# An antibody against an anti-sigma factor antagonist

The target was a bacterial anti-sigma factor antagonist, a type of protein that helps regulate transcription. The site was a largely helical surface with adjoining loops, mixing hydrophobic and charged side chains.

Target sequence: MSKFKIIQISQQNDVAILTLQERRIYMNKSEQLREELTHFLHRGDKKIVVDLSKVNVMNSAGLGALIALQNEVDKRKGQLIIAGLQPLMQEIFDRMRLEQLFKIEKDVPAALRALQA

Starting antibody Fv: VH: QVQLVQSGAEVKKPGASVKVSCKASGYDFTGYRMHWVRQAPGQGLEWMGETSTYSGIATYNEKFKGKATMTRDTSTSTAYMELSSLRSEDTAVYYCTILISGAPRKAYWGQGTLVTVSS VL: DIVMTQTPLSLSVTPGQPASISCRSSQSLLNIFGFNMLEWYLQKPGQSPKLLIYKASNRASGVPDRFSGSGSGTGFTLKISRVEAEDVGVYYCFQQLQLPATFGGGTKLEIK

The predicted pose of the binder on its target:
Amino acid sequence: MSKFKIIQISQQNDVAILTLQERRIYMNKSEQLREELTHFLHRGDKKIVVDLSKVNVMNSAGLGALIALQNEVDKRKGQLIIAGLQPLMQEIFDRMRLEQLFKIEKDVPAALRALQA
Amino acid sequence: QVQLVQSGAEVKKPGASVKVSCKASGYDFTGYRMHWVRQAPGQGLEWMGETSTYSGIATYNEKFKGKATMTRDTSTSTAYMELSSLRSEDTAVYYCTILISGAPRKAYWGQGTLVTVSS
Amino acid sequence: DIVMTQTPLSLSVTPGQPASISCRSSQSLLNIFGFNMLEWYLQKPGQSPKLLIYKASNRASGVPDRFSGSGSGTGFTLKISRVEAEDVGVYYCFQQLQLPATFGGGTKLEIK
């Protein structure tokens, strides 16, 4: 089984927390992110927080990987929340109107509260 | 609880201006665009424009450029829409609204603010 | 601008019978990720609009399964399998793929 290098998975109750460890997600990192998320999906989690608090910037391929994750979570009737956008990532999400596709919270504690409601 | 609470109804004379407020609570205010929608009496819904609550940049339906000014205050989590040079055809209910993504997705609308322009 | 055309303008339905509402857009609503960015709203008398359907076919939170959406590209349909009295109001399709965002003209549903 592939080792997770970009994402760190932790758990709180029934919520999986995916913390992306790379400051910049582009090129080979984007491809690796998609691969790791595909492996993660085999776990069957239905409540997921993607913690982007360590990510400074991401290219369109990296964003595409997150969108693919959202789509698969939708299919299993699950919930996905993006948490911890840094200023440049907030700007990217704003310009690309990604709030139309993702539920966004300020940080992981806020995301966990939103999932417990 | 996600909630959008708008300022109360206004009665104005032609030529005046009005500023409608929309106080947001229960979510990350800067994470979602604030949209403004109007509904003239007996008419359908019409999108007026939006404000990025992150950047403060507004994008307007061309019909309302020069009529509407959309702003926000992140310190109070409040969006504003100002209508200038009011005319009787500006009489309408004005809504603020956001769309919070997820599965399932949910939209939140303010209760509406009736602006009446009469001589 | 993307023009959203709804038919019919109004519809009178016996309780328990199905209803169908069409929305046609002047341009494709398919985004670069392959999602049809079409929404359906219901505005009940005296209320703010409420989201029924997003991405053409997904039910929003709290929406009964008698509501379904279908379609792709420029043609979309909202179906109610068995109309109930609480379904009375005006239905709007909506897009914000391209600015200005635009609503359809509305379809009024009444009980016969």

All structures and binding effects here came from prediction, not laboratory measurement. Antibody residues are labelled heavy or light and numbered sequentially along each chain; all others belong to the target. Each mutant was compared with the template, the best design up to that point.

## Around Asp74

The first mutant combined heavy S52Y, heavy A103R and light F35A. Heavy Ser52 had hydrogen-bonded to Asp94, heavy Ala103 had rested against Asp74, and light Phe35 had covered Ile67, Asn71 and Leu101. With these installed, the antibody was predicted to be a far inferior binder. No reliable pose emerged. Crowding two small positions while removing a hydrophobic ring could have hurt in several ways.

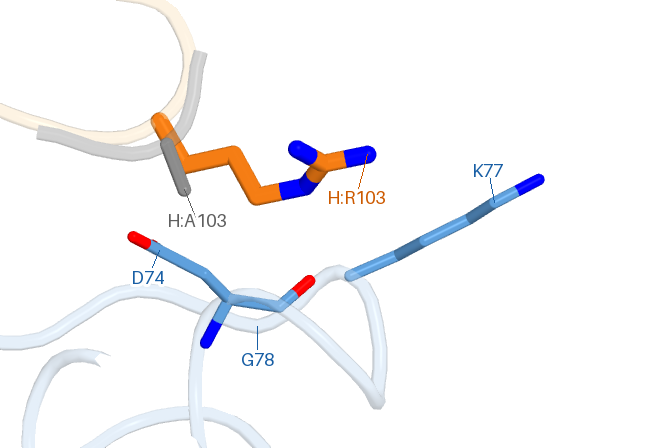
Heavy A103R near target Asp74, Lys77 and Gly78, with the old side chain gray, the new one orange and target residues blue. Each close-up shows one of several predicted models, with close polar atoms joined by dashes; the description keeps to bonds found in a majority of the models.

Next came heavy Y32W and light K55D. Heavy Tyr32 had touched Glu99 and hydrogen-bonded to the Ile104 backbone, while light Lys55 had formed a salt bridge with Asp74. As a result of the pair, much predicted affinity was lost. The pose was again uncertain, but tryptophan lacks tyrosine's hydroxyl, and the new aspartate might have repelled Asp74.

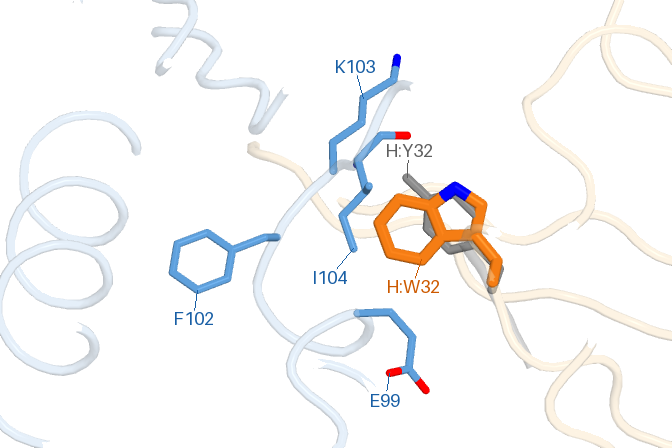
Heavy Y32W, laid onto the earlier pose, beside target Glu99, Phe102, Lys103 and Ile104.

## The Ile104–Lys106 loop and the charges nearby

Heavy D28H replaced an aspartate that had only grazed Lys106. The modelled complex bound more tightly than the template's. The histidine lay along Ile104, Glu105 and Lys106, probably offering a broader surface without a negative charge beside Glu105. This became the template.

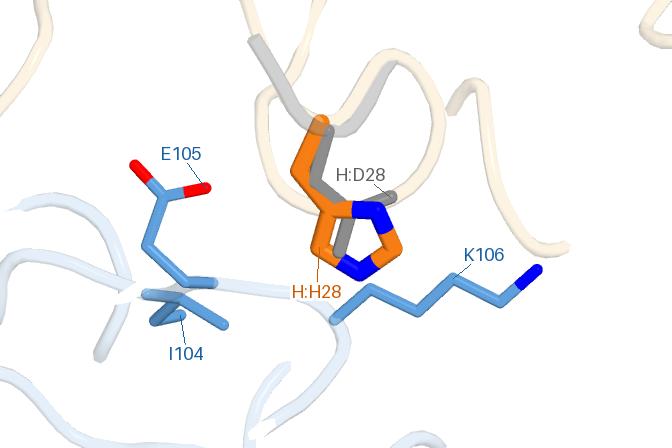
Heavy D28H beside target Ile104, Glu105 and Lys106.

Heavy R33N, heavy I100V and light F33L followed. Heavy Arg33 had formed salt bridges with Asp94 and Glu99, heavy Ile100 had touched Lys103, and light Phe33 had met Ile67 and Leu101. With all three installed, the antibody was expected to bind far worse. The asparagine hardly reached Asp94, the valine met Gln100, and the leucine left Leu101. Heavy Ser101 also lost its hydrogen bonds. Removing the charge between two target acids was one plausible cause.

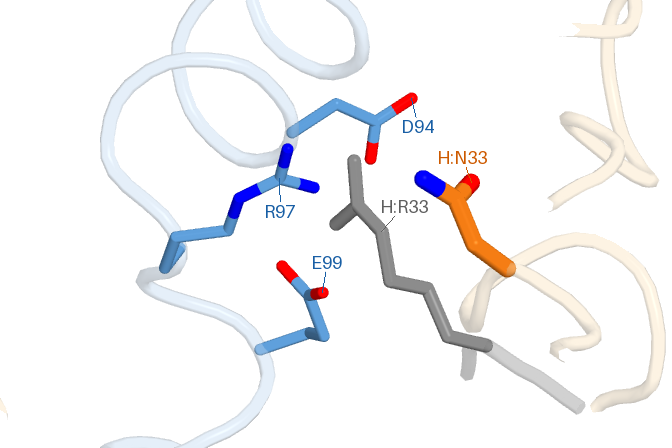
Heavy R33N near target Asp94, Arg97 and Glu99.

Heavy H28Y exchanged the ring lying along Ile104, Glu105 and Lys106. Predicted affinity was gained as a result. Tyrosine kept those contacts and hydrogen-bonded to Gln90, suggesting that its greater size and reach suited this edge. It was carried forward.

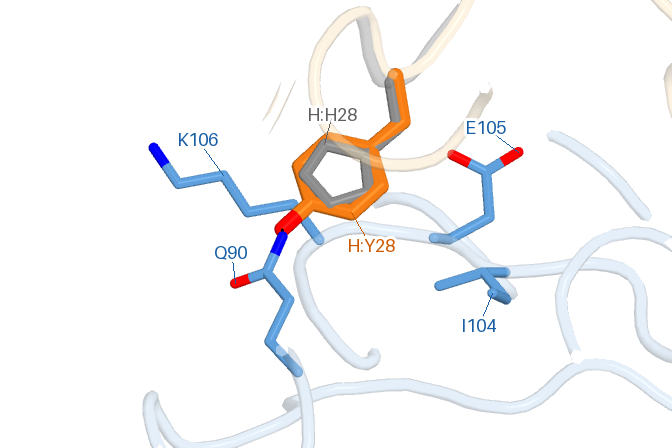
Heavy H28Y with target Gln90, Ile104, Glu105 and Lys106.

Heavy E50V removed a salt bridge partner of Arg97. The computed complex bound about as tightly as the template's, and the template stayed. Valine made no lasting contact, and neighbouring interactions rearranged. The bridge apparently contributed little overall, perhaps because pairing charges means stripping water from both.

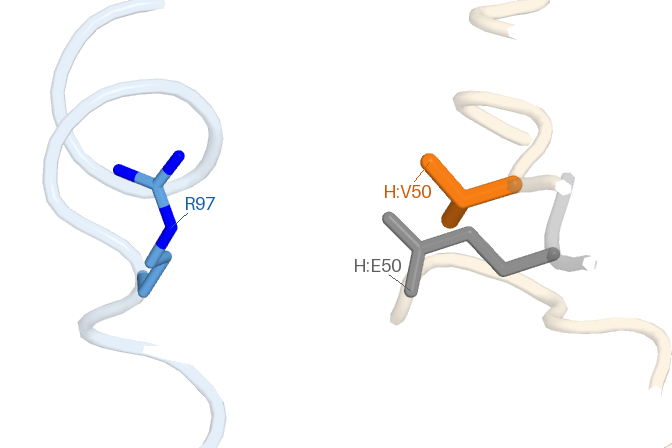
Heavy E50V near target Arg97.

Heavy Y28D, Y54Q and S55N were tried together. Heavy Tyr28 had lined the loop, heavy Tyr54 had touched Gln90 and Glu91 and hydrogen-bonded to the Pro87 backbone, and heavy Ser55 had brushed Asp94. This mutant was predicted to be a far poorer binder. It had no dependable pose, possibly because both aromatic surfaces vanished at once.

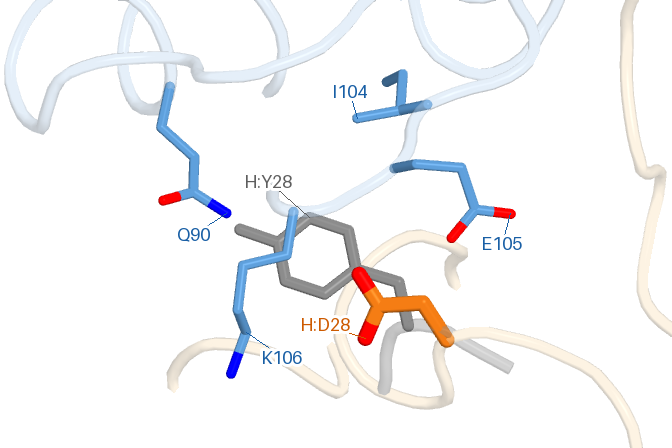
Heavy Y28D near target Gln90, Ile104, Glu105 and Lys106.

Another mutant joined heavy Y28N with heavy K106R and light M37F. Beyond the loop-binding tyrosine, this changed heavy Lys106, which had no steady contact, and light Met37, which had skimmed Gln100. Modelled affinity fell sharply. The new phenylalanine reached Leu101, but light Phe33 lost it, and the arginine found no partner. The asparagine only grazed target Lys106, so losing the ring likely contributed.

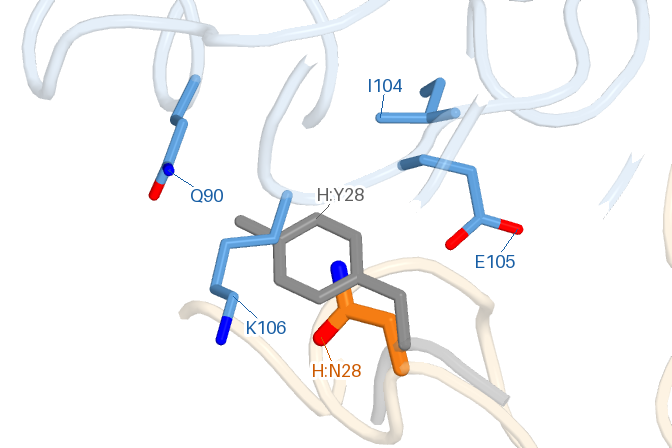
Heavy Y28N near target Gln90, Ile104, Glu105 and Lys106.

## Asp94 and the Ile67–Leu101 patch

Heavy T53P came with light F35W. Heavy Thr53 had made no stable contact, while light Phe35 had leaned on Asn71 and Leu101. The resulting complex was predicted to be tighter than the template's. Proline settled against Asp94 and Glu99, and the backbone of heavy Tyr54 and Ser55 hydrogen-bonded to Asp94, although heavy Arg33 lost its bridge there. Tryptophan added a hydrogen bond to Asn71. Proline may have steadied its loop in a useful shape. Both substitutions entered the template.

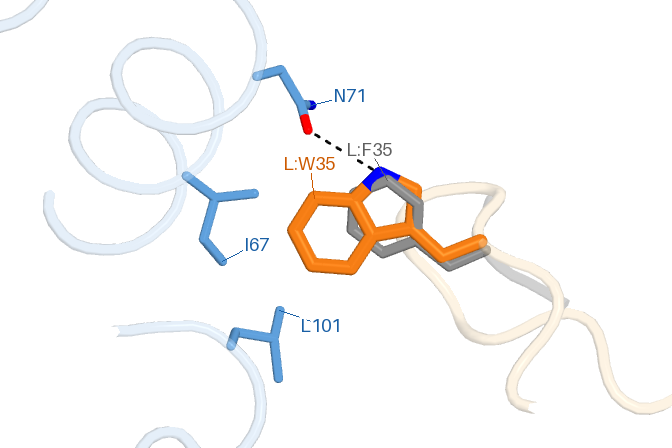
Light F35W with target Ile67, Asn71 and Leu101.

Light W35F reversed one of them, removing the tryptophan that bonded to Asn71 and touched Leu101. With phenylalanine restored, the antibody was predicted to be a roughly equivalent binder. The smaller ring covered Ile67, Asn71 and Leu101 without the hydrogen bond. Either aromatic seemed adequate, pointing to heavy Pro53 as the main source of the preceding gain. The template kept tryptophan.

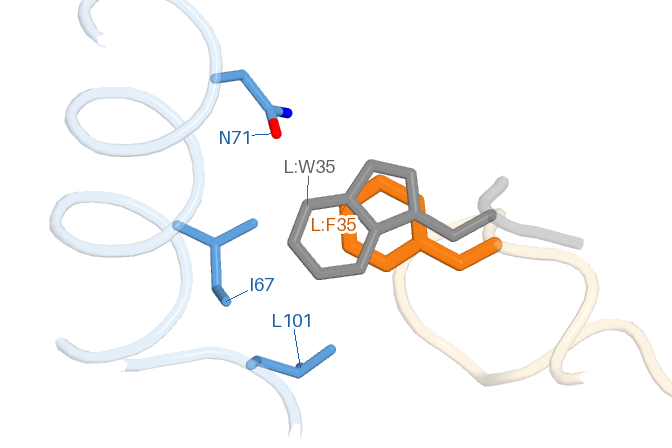
Light W35F with target Ile67, Asn71 and Leu101.

Light F33W enlarged the ring that sat on Ile67 and Leu101. Computed affinity was essentially neither gained nor lost. Tryptophan touched only Ile67, so its extra area apparently went unused, and it was not adopted.

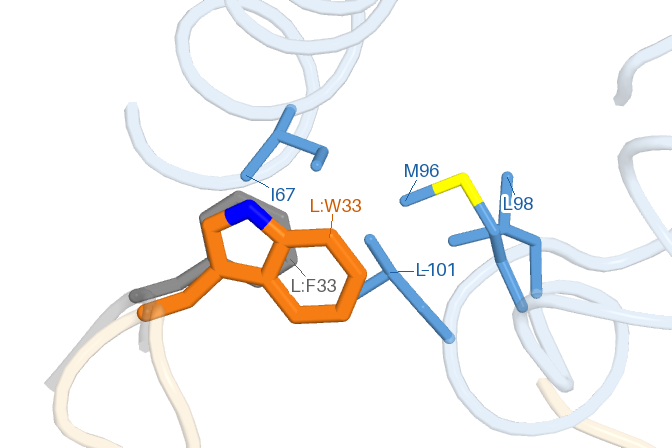
Light F33W near target Ile67, Met96, Leu98 and Leu101.

## From Arg97 to Lys106

Heavy Y28K, E50G and G102S altered the tyrosine on the Ile104–Lys106 loop, the glutamate paired with Arg97, and a glycine with no regular contact. The modelled complex bound far less tightly than the template's. The antibody shifted, the new lysine and glycine found no steady partners, and the serine made only glancing contacts. Heavy Tyr32 lost its hold on Glu99 and Ile104. Removing the neighbouring ring may have loosened that whole edge.

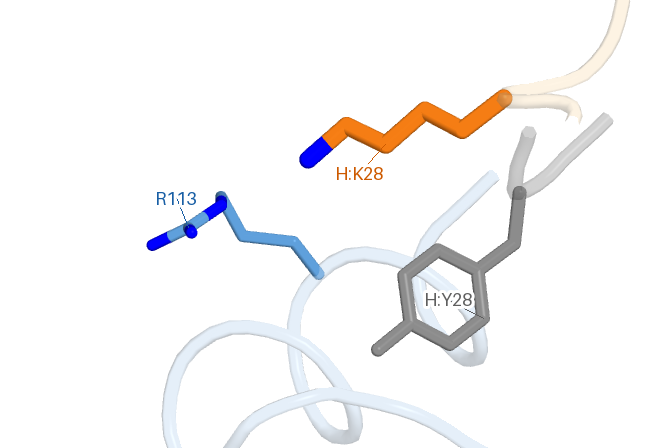
Heavy Y28K near target Arg113, with the old binder laid onto the new pose.

Heavy Y28H was then combined with heavy S55A and I100M. Heavy Tyr28 had spanned the loop, heavy Ser55 had bonded to Asp94 through both side chain and backbone, and heavy Ile100 had just reached Lys103. With these installed, predicted binding was far weaker. Histidine missed Ile104, alanine kept only the backbone bond, and methionine lay against Lys103. The smaller ring and missing serine hydroxyl may have compounded each other.

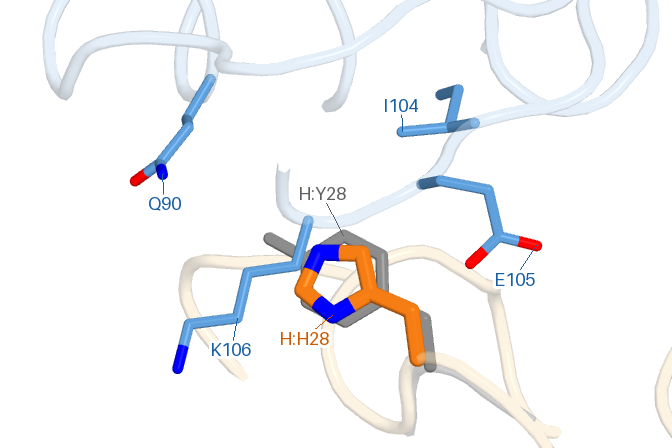
Heavy Y28H near target Gln90, Ile104, Glu105 and Lys106.

Heavy Y28H also appeared with heavy E50D and light L99G. Alongside the tyrosine on the loop, these replaced heavy Glu50, bridged to Arg97, and light Leu99, which brushed it. Much of the expected affinity was lost. Histidine retained the loop contacts, but the shorter aspartate scarcely reached Arg97, and light Gln96 lost its hydrogen bond there. Since valine had been tolerated at heavy position 50, the broken bridge alone seemed an unlikely explanation. The contacts did not fully account for the drop.

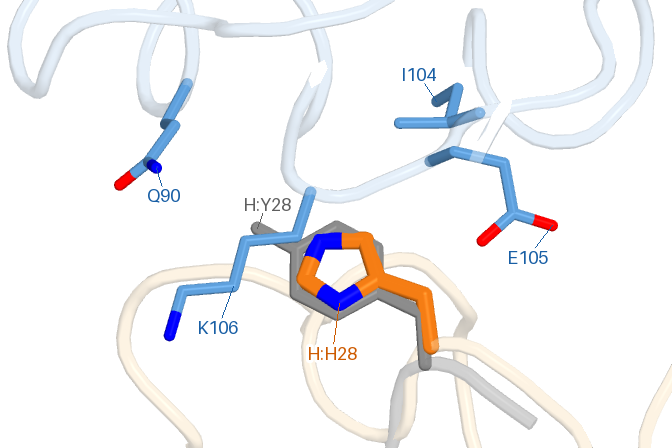
Heavy Y28H beside target Gln90, Ile104, Glu105 and Lys106.

Heavy S101P and R105F arrived with light F33W. Heavy Ser101 had hydrogen-bonded to the backbone of Glu99 and Gln100, heavy Arg105 to that of Gln100, and light Phe33 had covered Ile67 and Leu101. This complex was predicted to bind more tightly than the template's. Proline nestled along Glu99 through Phe102, phenylalanine met Leu101, and tryptophan now reached Ile67, Met96, Leu98 and Leu101. Heavy Arg33 regained its Asp94 bridge. Hydrophobic packing apparently outweighed the lost hydrogen bonds. Because light F33W alone had been neutral, the heavy substitutions probably mattered, alone or together with it. All three were kept.

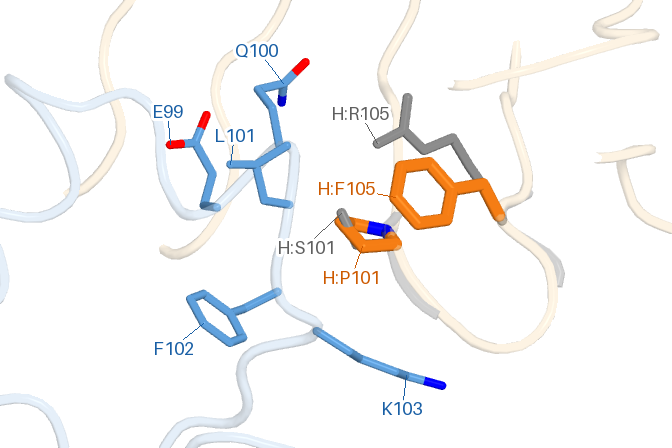
Heavy S101P and R105F with target Glu99, Gln100, Leu101, Phe102 and Lys103.

## What the target wants

That mutant was the best overall, with a confidently modelled interface and far better predicted binding than the start. It carried heavy D28Y, T53P, S101P and R105F, plus light F33W and F35W.

Final sequence: VH: QVQLVQSGAEVKKPGASVKVSCKASGYYFTGYRMHWVRQAPGQGLEWMGETSPYSGIATYNEKFKGKATMTRDTSTSTAYMELSSLRSEDTAVYYCTILIPGAPFKAYWGQGTLVTVSS VL: DIVMTQTPLSLSVTPGQPASISCRSSQSLLNIWGWNMLEWYLQKPGQSPKLLIYKASNRASGVPDRFSGSGSGTGFTLKISRVEAEDVGVYYCFQQLQLPATFGGGTKLEIK

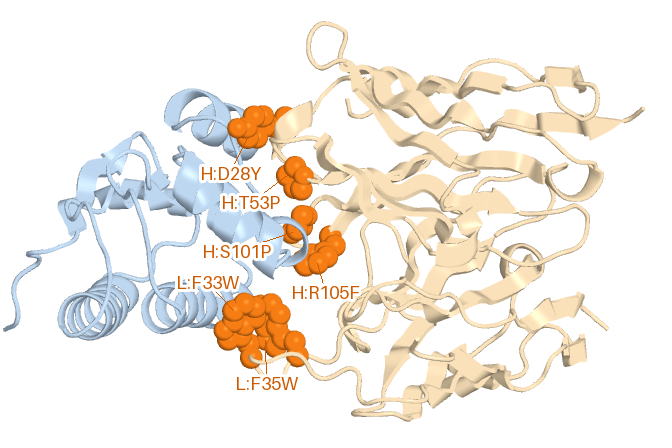
The final complex, with the target pale blue, the binder pale orange and side chains that differ from the start as orange spheres.

The predictions favor an aromatic ring at heavy position 28, preferably tyrosine, along Ile104, Glu105 and Lys106. They also favor proline at heavy 53 near Glu99, and hydrophobic cover around Leu101. In the best design that cover came from heavy Pro101 and Phe105 together with aromatics at light 33 and 35, where tryptophan alone offered no clear advantage over phenylalanine.

Heavy Tyr32 against the Ile104 backbone, heavy Arg33 between Asp94 and Glu99, and heavy Tyr54 against Gln90 look worth preserving, though each was changed only alongside other residues. The heavy Glu50 salt bridge appeared optional. The predictions argue against small polar or charged side chains at heavy 28 and, more tentatively, against shrinking the rings on the hydrophobic patch or placing an acid opposite Asp74.